# Designing a helical minibinder against a BON domain-containing protein

The target, a BON domain-containing protein from Chitinophagaceae: MAKLDEKDAARLRAHEDQKIEQEINRKLSAVMAWDTSDIQITIHDGTVLLEGTVADTKAAEQTVLVVFTVRGVRKIENKIRIRRERMASTVSRSDSDFTSMSDEDQEKDKDE

The starting design, a 70-residue minibinder: SEDDEELRSLRRLLVRIARMLYKEARKKKKAPKDKEFIERFLERIKSGSREKLEEIKEELRDIVAAFLED

Computed backbone of the complex, before any changes:
């Protein structure tokens, strides 16, 4: 039945992970719309860990979408941080203000 | 139990991808404002067996690839 031993299975998984990593790096290097240069990728058994920073939440989401398109990816752990927190930099911290920011952005349920 | 966790992780991934796509499609006015469409899709993910989830994953991969080419 199966003569495959654990060493052969591990070798196959490592080979698959290496192919996944190469493809992710190739796709991210081709991205022109946002800065992907500070993203670190670690892959184990098809689970992709994304770390590092990007400029805003949209860039992080689109990075996840790019990674999702790579065949063999089984799970994505997104730990990318957003560098642009400084947009709230006038802060004073939370109290800064103010108001409402309008928000439609909020999710939804809140209704308006 | 580890299988259950993996299945839960797969559902969470697919839900996240589907919501991101819907949000972007709404910004481009390419998806209906009525949320029923996305809610039915999410229900398929939440109630699907592992085999169905793998099919949905492939479906989403194709949709995402098309979205990114735009």
């Amino acid at each position: 039945m199966a003569k495959l031993d654990e060493k052969d299975a591990a070798r196959l998984r490592a080979h698959e992970d290496q192919k996944i990593e190469q493809e992710i790096n190739r796709k991210l290097s081709a991205v022109m719309a946002w800065d992907t240069s500070d993203i670190q990728i670690t892959i184990h058994d098809g689970t992709v860990l994304l770390e590092g920073t990007v400029a805003d939440t949209k860039a992080a989401e689109q990075t996840v979408l790019v990674v999702f398109t790579v065949r063999g990816v089984r799970k994505i752990e997104n730990k990318i941080r957003i560098r642009r927190e400084r947009m709230a930099s006038t802060v004073s911290r939370s109290d800064s203000d103010f108001t409402s920011m309008s928000d439609e952005d909020q999710e939804k349920d809140k209704d308006e | 139990s580890e299988d259950d966790e993996e299945l839960r992780s797969l559902r969470r991934l697919l839900v996240r991808i589907a919501r991101m796509l819907y949000k972007e499609a709404r910004k481009k006015k390419k998806a209906p404002k009525d949320k029923e469409f996305i809610e039915r899709f999410l229900e398929r993910i939440k109630s699907g067996s592992r085999e169905k989830l793998e099919e949905i994953k492939e479906e989403l991969r194709d949709i995402v690839a098309a979205f990114l080419e735009d």

## The site

The site centres on a target helix whose Val64, Leu65, Val66, Phe68 and Thr69 form a largely hydrophobic patch. The target's Lys58, Glu61 and Gln62 lie at one end, and a loop and strand carrying Arg71, Val73, Arg74 and Ile76 at the other. The binder covers this surface with its helices 1 and 3.

All structures and binding effects here are computed, not measured, and may be mistaken. Each round applies one or more swaps to the binder that is the running best.

## The charged rim

Round 1 tries K27S+K57W+E58L, and predicted affinity holds about level, so the starting design stays. Binder Ser27 removes a like-charge approach to target Lys58, but binder Leu58 gives up a salt bridge to target Arg71. Trp57 trades a hydrogen bond to the backbone of target Val73 for packing on Val73 and Arg74, while keeping Phe68. Gains and losses may cancel.

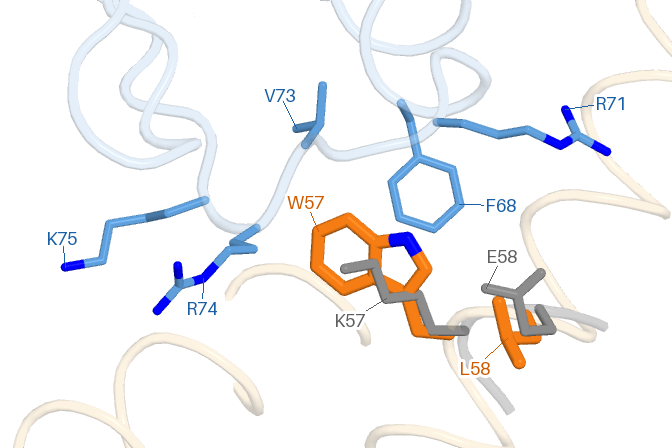
K57W and E58L near target Phe68, Arg71, Val73 and Arg74, with old side chains gray, new ones orange and target residues blue. In every panel, a dashed line is a polar contact in that particular model; the text goes by what most predictions agree on, which may be fewer bonds.

Round 2 makes the single swap E24M, which outperforms the start in silico and becomes the running best. Binder Glu24, in helix 1, sat close to the equally negative target Glu61. Methionine is neutral and flexible, and it packs against target Lys58 and Gln62. The gain probably comes from relieving repulsion while covering the carbon-rich stems of these polar side chains.

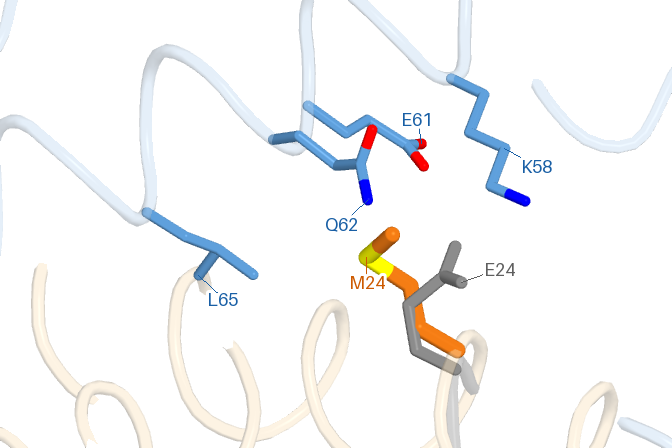
E24M by target Lys58, Glu61 and Gln62, with the old binder laid onto the new pose.

## Around the target's Leu65, Phe68 and Thr69

In round 3, R16K+I17N+R61L is predicted to bind far more weakly and is dropped. Binder Lys16 lacks the hydrogen bond that arginine made to the backbone of target Ile76. Asn17 still meets target Leu65 and Phe68, but brings a polar amide to a greasy surface. In helix 3, Leu61 keeps target Thr69 and exchanges Arg71 for Phe68. Any of these could contribute.

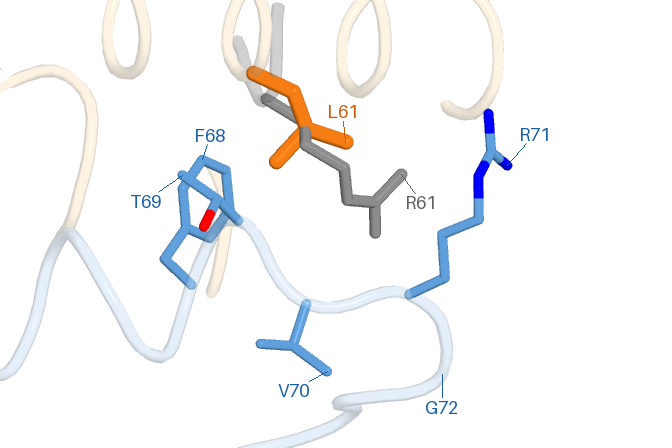
R61L beside target Phe68, Thr69 and Arg71.

With I17L alone in round 4, predicted affinity falls steeply, and isoleucine stays. Binder Leu17 keeps target Phe68 but loses Leu65, and neighbouring binder Leu13 slips off Phe68, although other contacts form elsewhere. Leucine and isoleucine are equally large and similarly hydrophobic, so shape is the likely issue: isoleucine branches at the beta carbon, next to the backbone, and leucine one carbon further out.

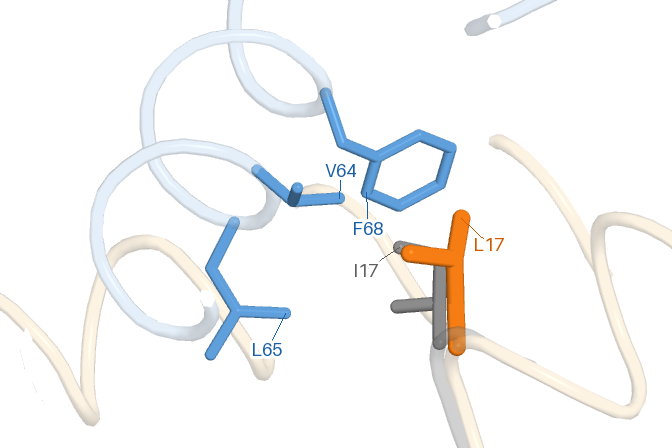
I17L facing target Val64, Leu65 and Phe68.

Round 5, R16M+K35A+R61D, underperforms in silico and is set aside. Binder Met16 replaces the hydrogen bond to target Ile76 with packing, while position 35, in helix 2, has no lasting target contact either way. Asp61 might seem a good partner for target Arg71, yet this short side chain forms no salt bridge and only grazes Phe68. The pose shifts, and both binder positions 61 and 64 lose target Thr69.

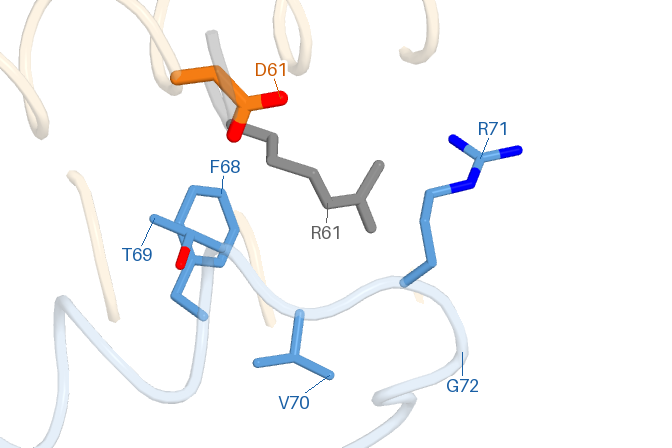
R61D near target Phe68, Thr69 and Arg71.

Round 6 tests K57H, and predicted affinity is essentially unchanged, so lysine remains. The binder's histidine packs on target Phe68 as lysine did, but the hydrogen bond to the backbone of Val73 disappears and the pose moves. That bond appears dispensable.

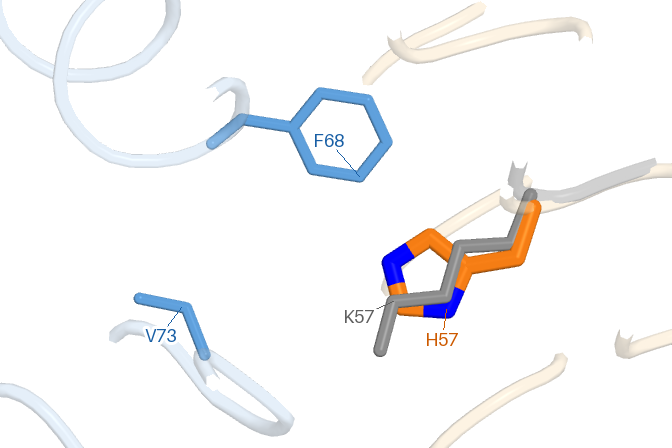
K57H beside target Phe68 and Val73, with the old binder laid onto the new pose.

For R61E+V64I in round 7, predicted affinity falls, and neither swap is kept. Binder Glu61 packs on target Phe68 and Thr69 without pairing with Arg71. Ile64 meets the same target residues as valine: Leu65, Phe68 and Thr69. Further off, binder Lys23 loses its salt bridge to target Glu61, and binder Leu68 leaves target Leu65. Extra bulk at position 64 may nudge the helices, though the loss of arginine could equally be responsible.

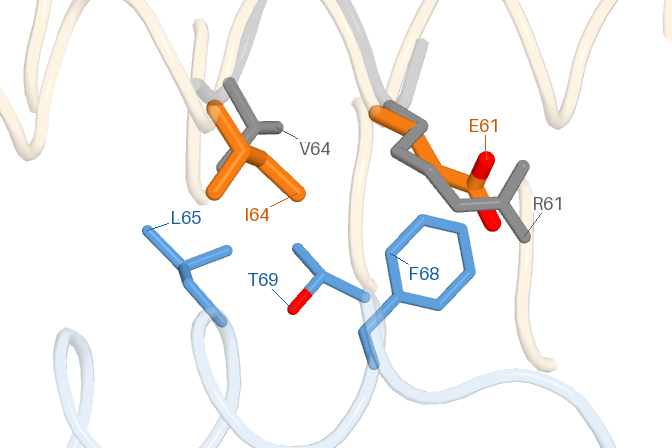
V64I and R61E against target Leu65, Phe68 and Thr69, with the old binder laid onto the new pose.

V64Q, in round 8, underperforms by a wide margin in silico and is discarded. Binder Val64 sits amid target Leu65, Phe68 and Thr69, and with glutamine there the complex cannot be placed reliably. This spot likely needs a compact nonpolar group, since a longer amide takes more room and is costly to bury without hydrogen-bond partners.

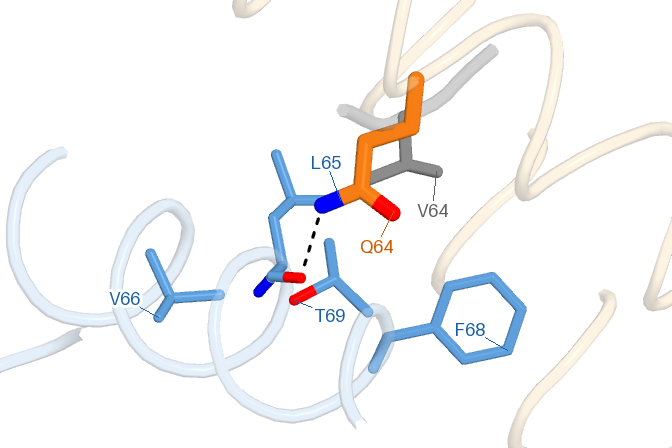
V64Q among target Leu65, Val66, Phe68 and Thr69.

## Helix 1 and the binder's periphery

Round 9 brings E6S+R26E, which is predicted to bind more weakly and is not retained. Binder Glu6 forms a salt bridge with target Arg74 in the running best, whereas the short, neutral serine only brushes it. Position 26 stays clear of the target, and binder Met24 loses target Gln62. The missing charge pair is a plausible cause, though the charge reversal at 26 could act indirectly.

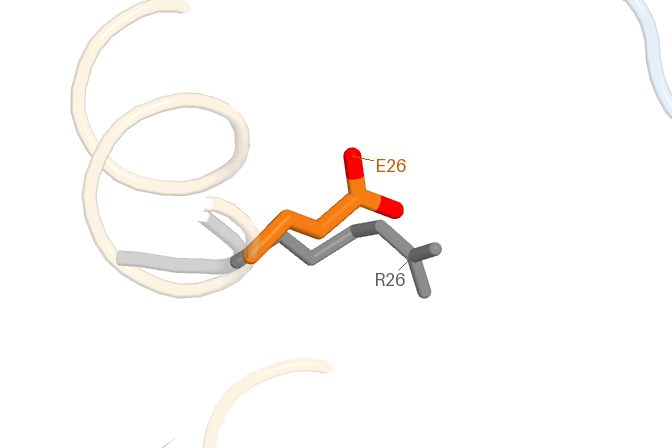
R26E, with the old binder laid onto the new pose and no target residue close enough to draw.

In round 10, I17T+M20I+K23R is predicted to bind more tightly, and all three swaps pass into the running best. Binder Ile20 packs on target Glu61, Val64 and Leu65 as methionine did, and Arg23 preserves the salt bridge to target Glu61. Thr17 keeps target Phe68 but loses Leu65, which binder Phe67 now reaches.

The same exchange at Leu65 occurred with I17L, so it cannot explain the opposite outcomes. Threonine does share isoleucine's beta branch, which leucine and asparagine lack, and that shape may suit position 17. Still, no single swap can be credited.

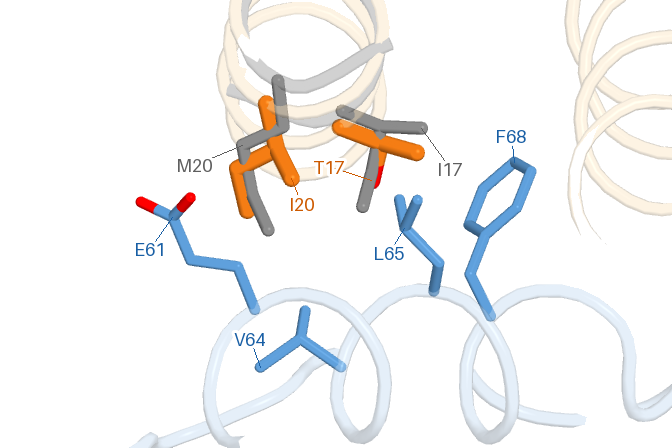
M20I and I17T against target Glu61, Val64, Leu65 and Phe68.

Round 11's D70N leaves predicted affinity about where it was and is not adopted. The binder's last residue lies in a loop with no persistent target contact as aspartate or asparagine, so its side-chain charge seems to matter little.

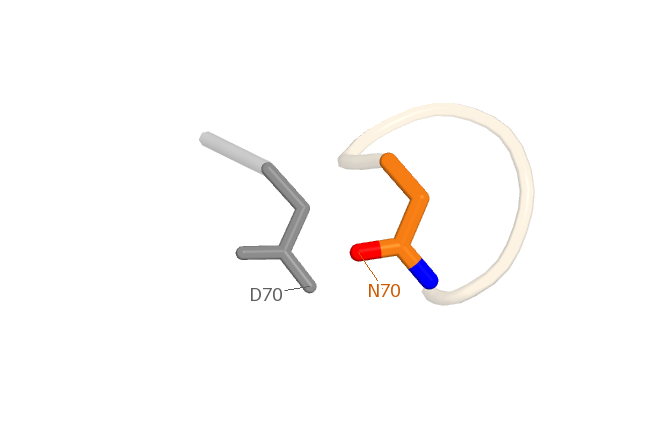
D70N, with no target residue close enough to draw.

## Helices 1 and 3 across the hydrophobic patch

Round 12 combines L13Y+V64M, and predicted affinity falls sharply, leaving the running best in place. Binder Leu13 was packed on target Phe68 and Ile76, and binder Val64 on Leu65, Phe68 and Thr69. The variant has no dependable pose from which to read new contacts. Both replacements are larger, so crowding around Phe68 is a reasonable guess.

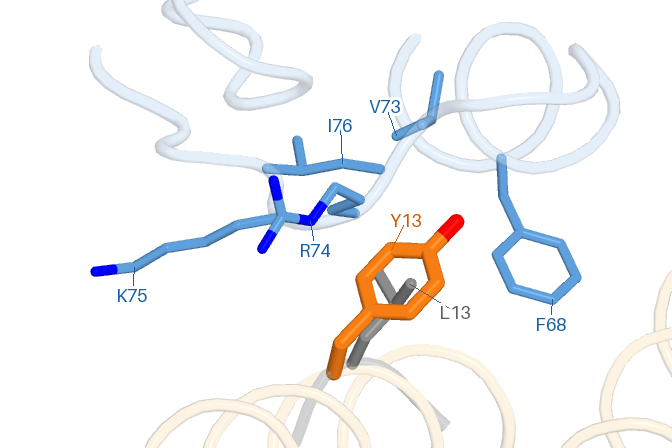
L13Y near target Phe68, Arg74 and Ile76, with the variant laid onto the earlier design's pose.

L14V+V64K+F67L, in round 13, is predicted to bind much more weakly and is rejected. Again the binder's placement is uncertain. Its positions 14 and 67, which rested on target Phe68 and Leu65 respectively, both shrink, while Lys64 would push a charge into the hydrophobic patch. Given the V64Q result, the lysine alone might suffice.

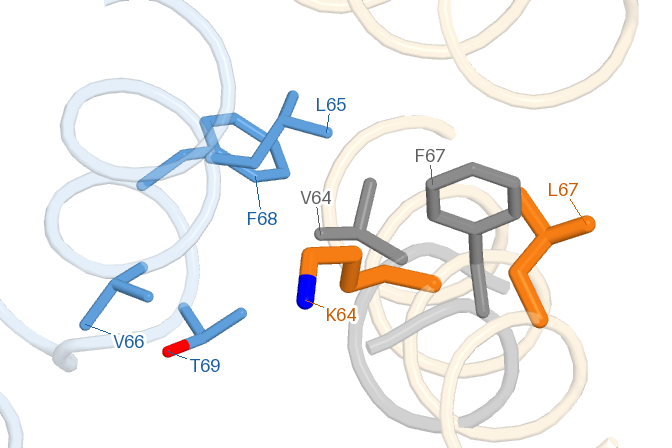
V64K and F67L near target Leu65, Phe68 and Thr69, with the variant laid onto the earlier design's pose.

Round 14 pairs K57H+I63M, which outperforms the running best in silico and replaces it. Binder His57 again keeps target Phe68 and gives up the hydrogen bond to Val73. Position 63 makes no sustained target contact before or after, and binder Leu13 gains packing on target Arg74. K57H alone was neutral on an earlier design, so Met63 or the changed background may matter, but the contacts offer no clear explanation.

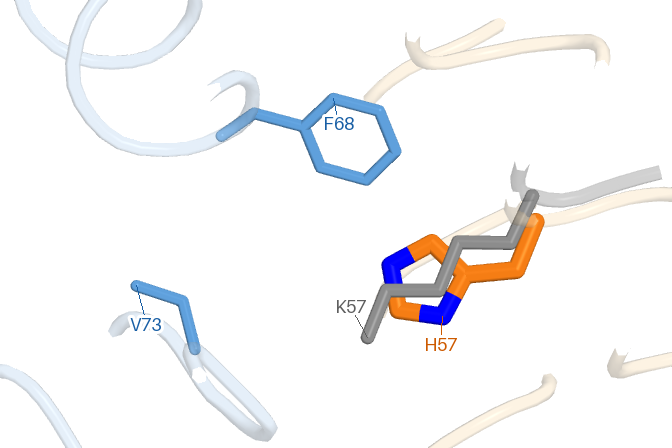
K57H next to target Phe68 and Val73.

With L14Y+I20K+R23N in round 15, predicted affinity falls a long way, and the swaps are dropped. Binder Tyr14 still lies on target Phe68. Lys20 packs on target Glu61 and Leu65 but forms no salt bridge, leaving a charge beside nonpolar surface. Neutral, shorter Asn23 loses the salt bridge to target Glu61, and binder Met24 leaves target Lys58. This end of the interface probably suffers in both packing and charge pairing.

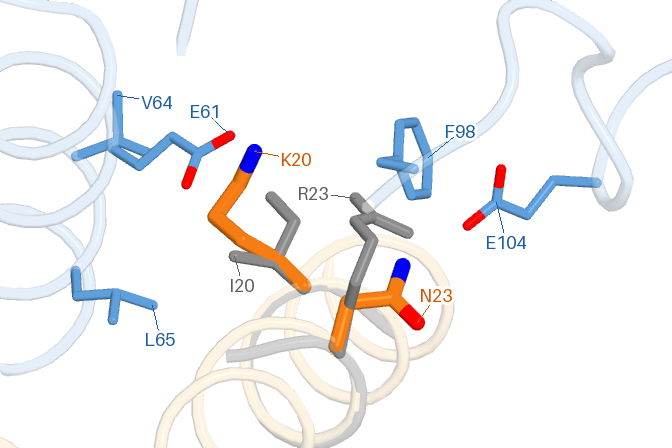
I20K and R23N near target Glu61, Val64 and Leu65, with the old binder laid onto the new pose.

Round 16, A65T, performs about the same in silico, and alanine stays. Binder position 65, in helix 3, only skims target Thr69 with either side chain, so the added methyl and hydroxyl seem to find little to do.

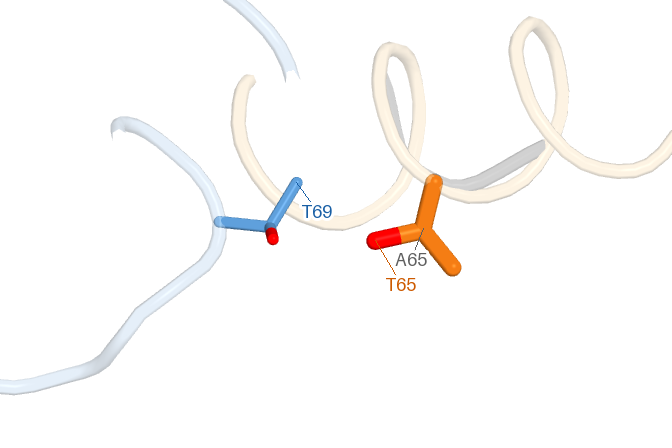
A65T beside target Thr69, with the old binder laid onto the new pose.

In round 17, R16P+L21V+E58V underperforms heavily in silico and is not carried forward. Binder Val21 packs on target Leu65, which leucine only grazed, but binder Val58 forfeits the salt bridge to target Arg71, and the pose shifts. Arg16 has no stable target contact by this stage. Proline, however, lacks the backbone NH needed for helical hydrogen bonding and may distort helix 1. It is the likeliest suspect, since round 1 lost the same salt bridge without an overall penalty.

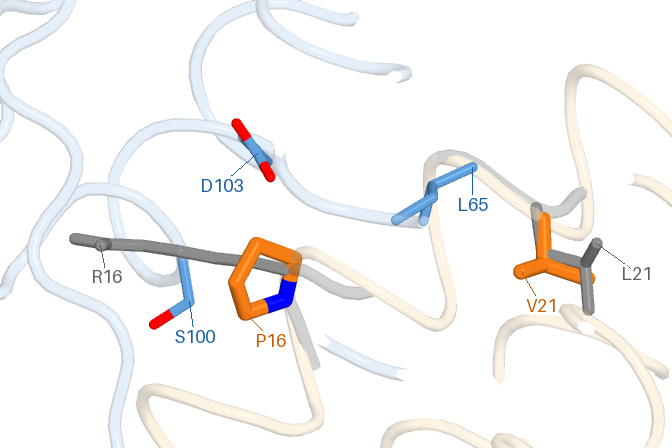
R16P and L21V with target Leu65, Ser100 and Asp103, with the old binder laid onto the new pose.

## What the target wants from a binder

The best design overall comes from round 14 and carries I17T+M20I+K23R+E24M+K57H+I63M. It is predicted to bind far more tightly than the start, with a confidently modelled interface.

Its sequence: SEDDEELRSLRRLLVRTARILYRMARKKKKAPKDKEFIERFLERIKSGSREKLEEIHEELRDMVAAFLED

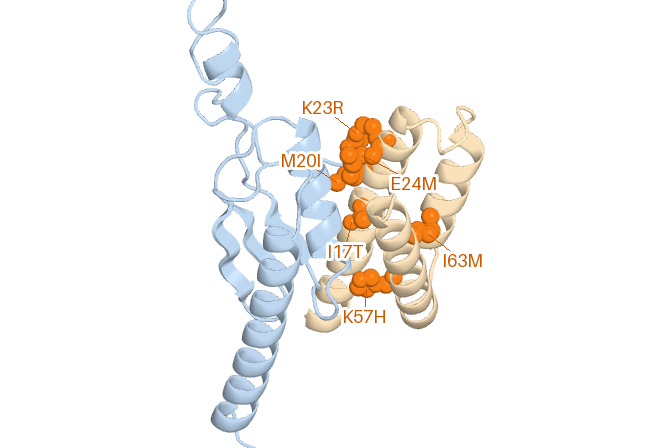
The final complex, with the target pale blue, the binder pale orange and side chains that differ from the start as orange spheres.

The predictions favor a closely fitted, mostly nonpolar cover for the target's Phe68 and Leu65. Binder Leu13, Leu14, Thr17, His57, Leu60 and Val64 surround Phe68, while binder Ile20, Val64, Phe67 and Leu68 cover Leu65. The strongest single-swap evidence is for compact valine at binder position 64 and for careful shape matching at 17, where beta-branched isoleucine and threonine both appear in favored designs. Position 57 is more forgiving.

At the rim, the predictions favor neutral methionine over glutamate at binder position 24, next to target Glu61. The best design also pairs binder Arg23 with target Glu61, binder Glu6 with target Arg74, and binder Glu58 with target Arg71, though none of these salt bridges is tested alone. Binder Arg61 packs on target Thr69 and Arg71 despite the like charge, and every variant replacing it fares worse, always alongside other swaps.

The predictions argue most directly against glutamine at binder position 64 and leucine at 17. With less certainty, they disfavor other long side chains at 64, extra bulk at 13, a charge at 20, loss of the positive charge at 23, and proline within helix 1.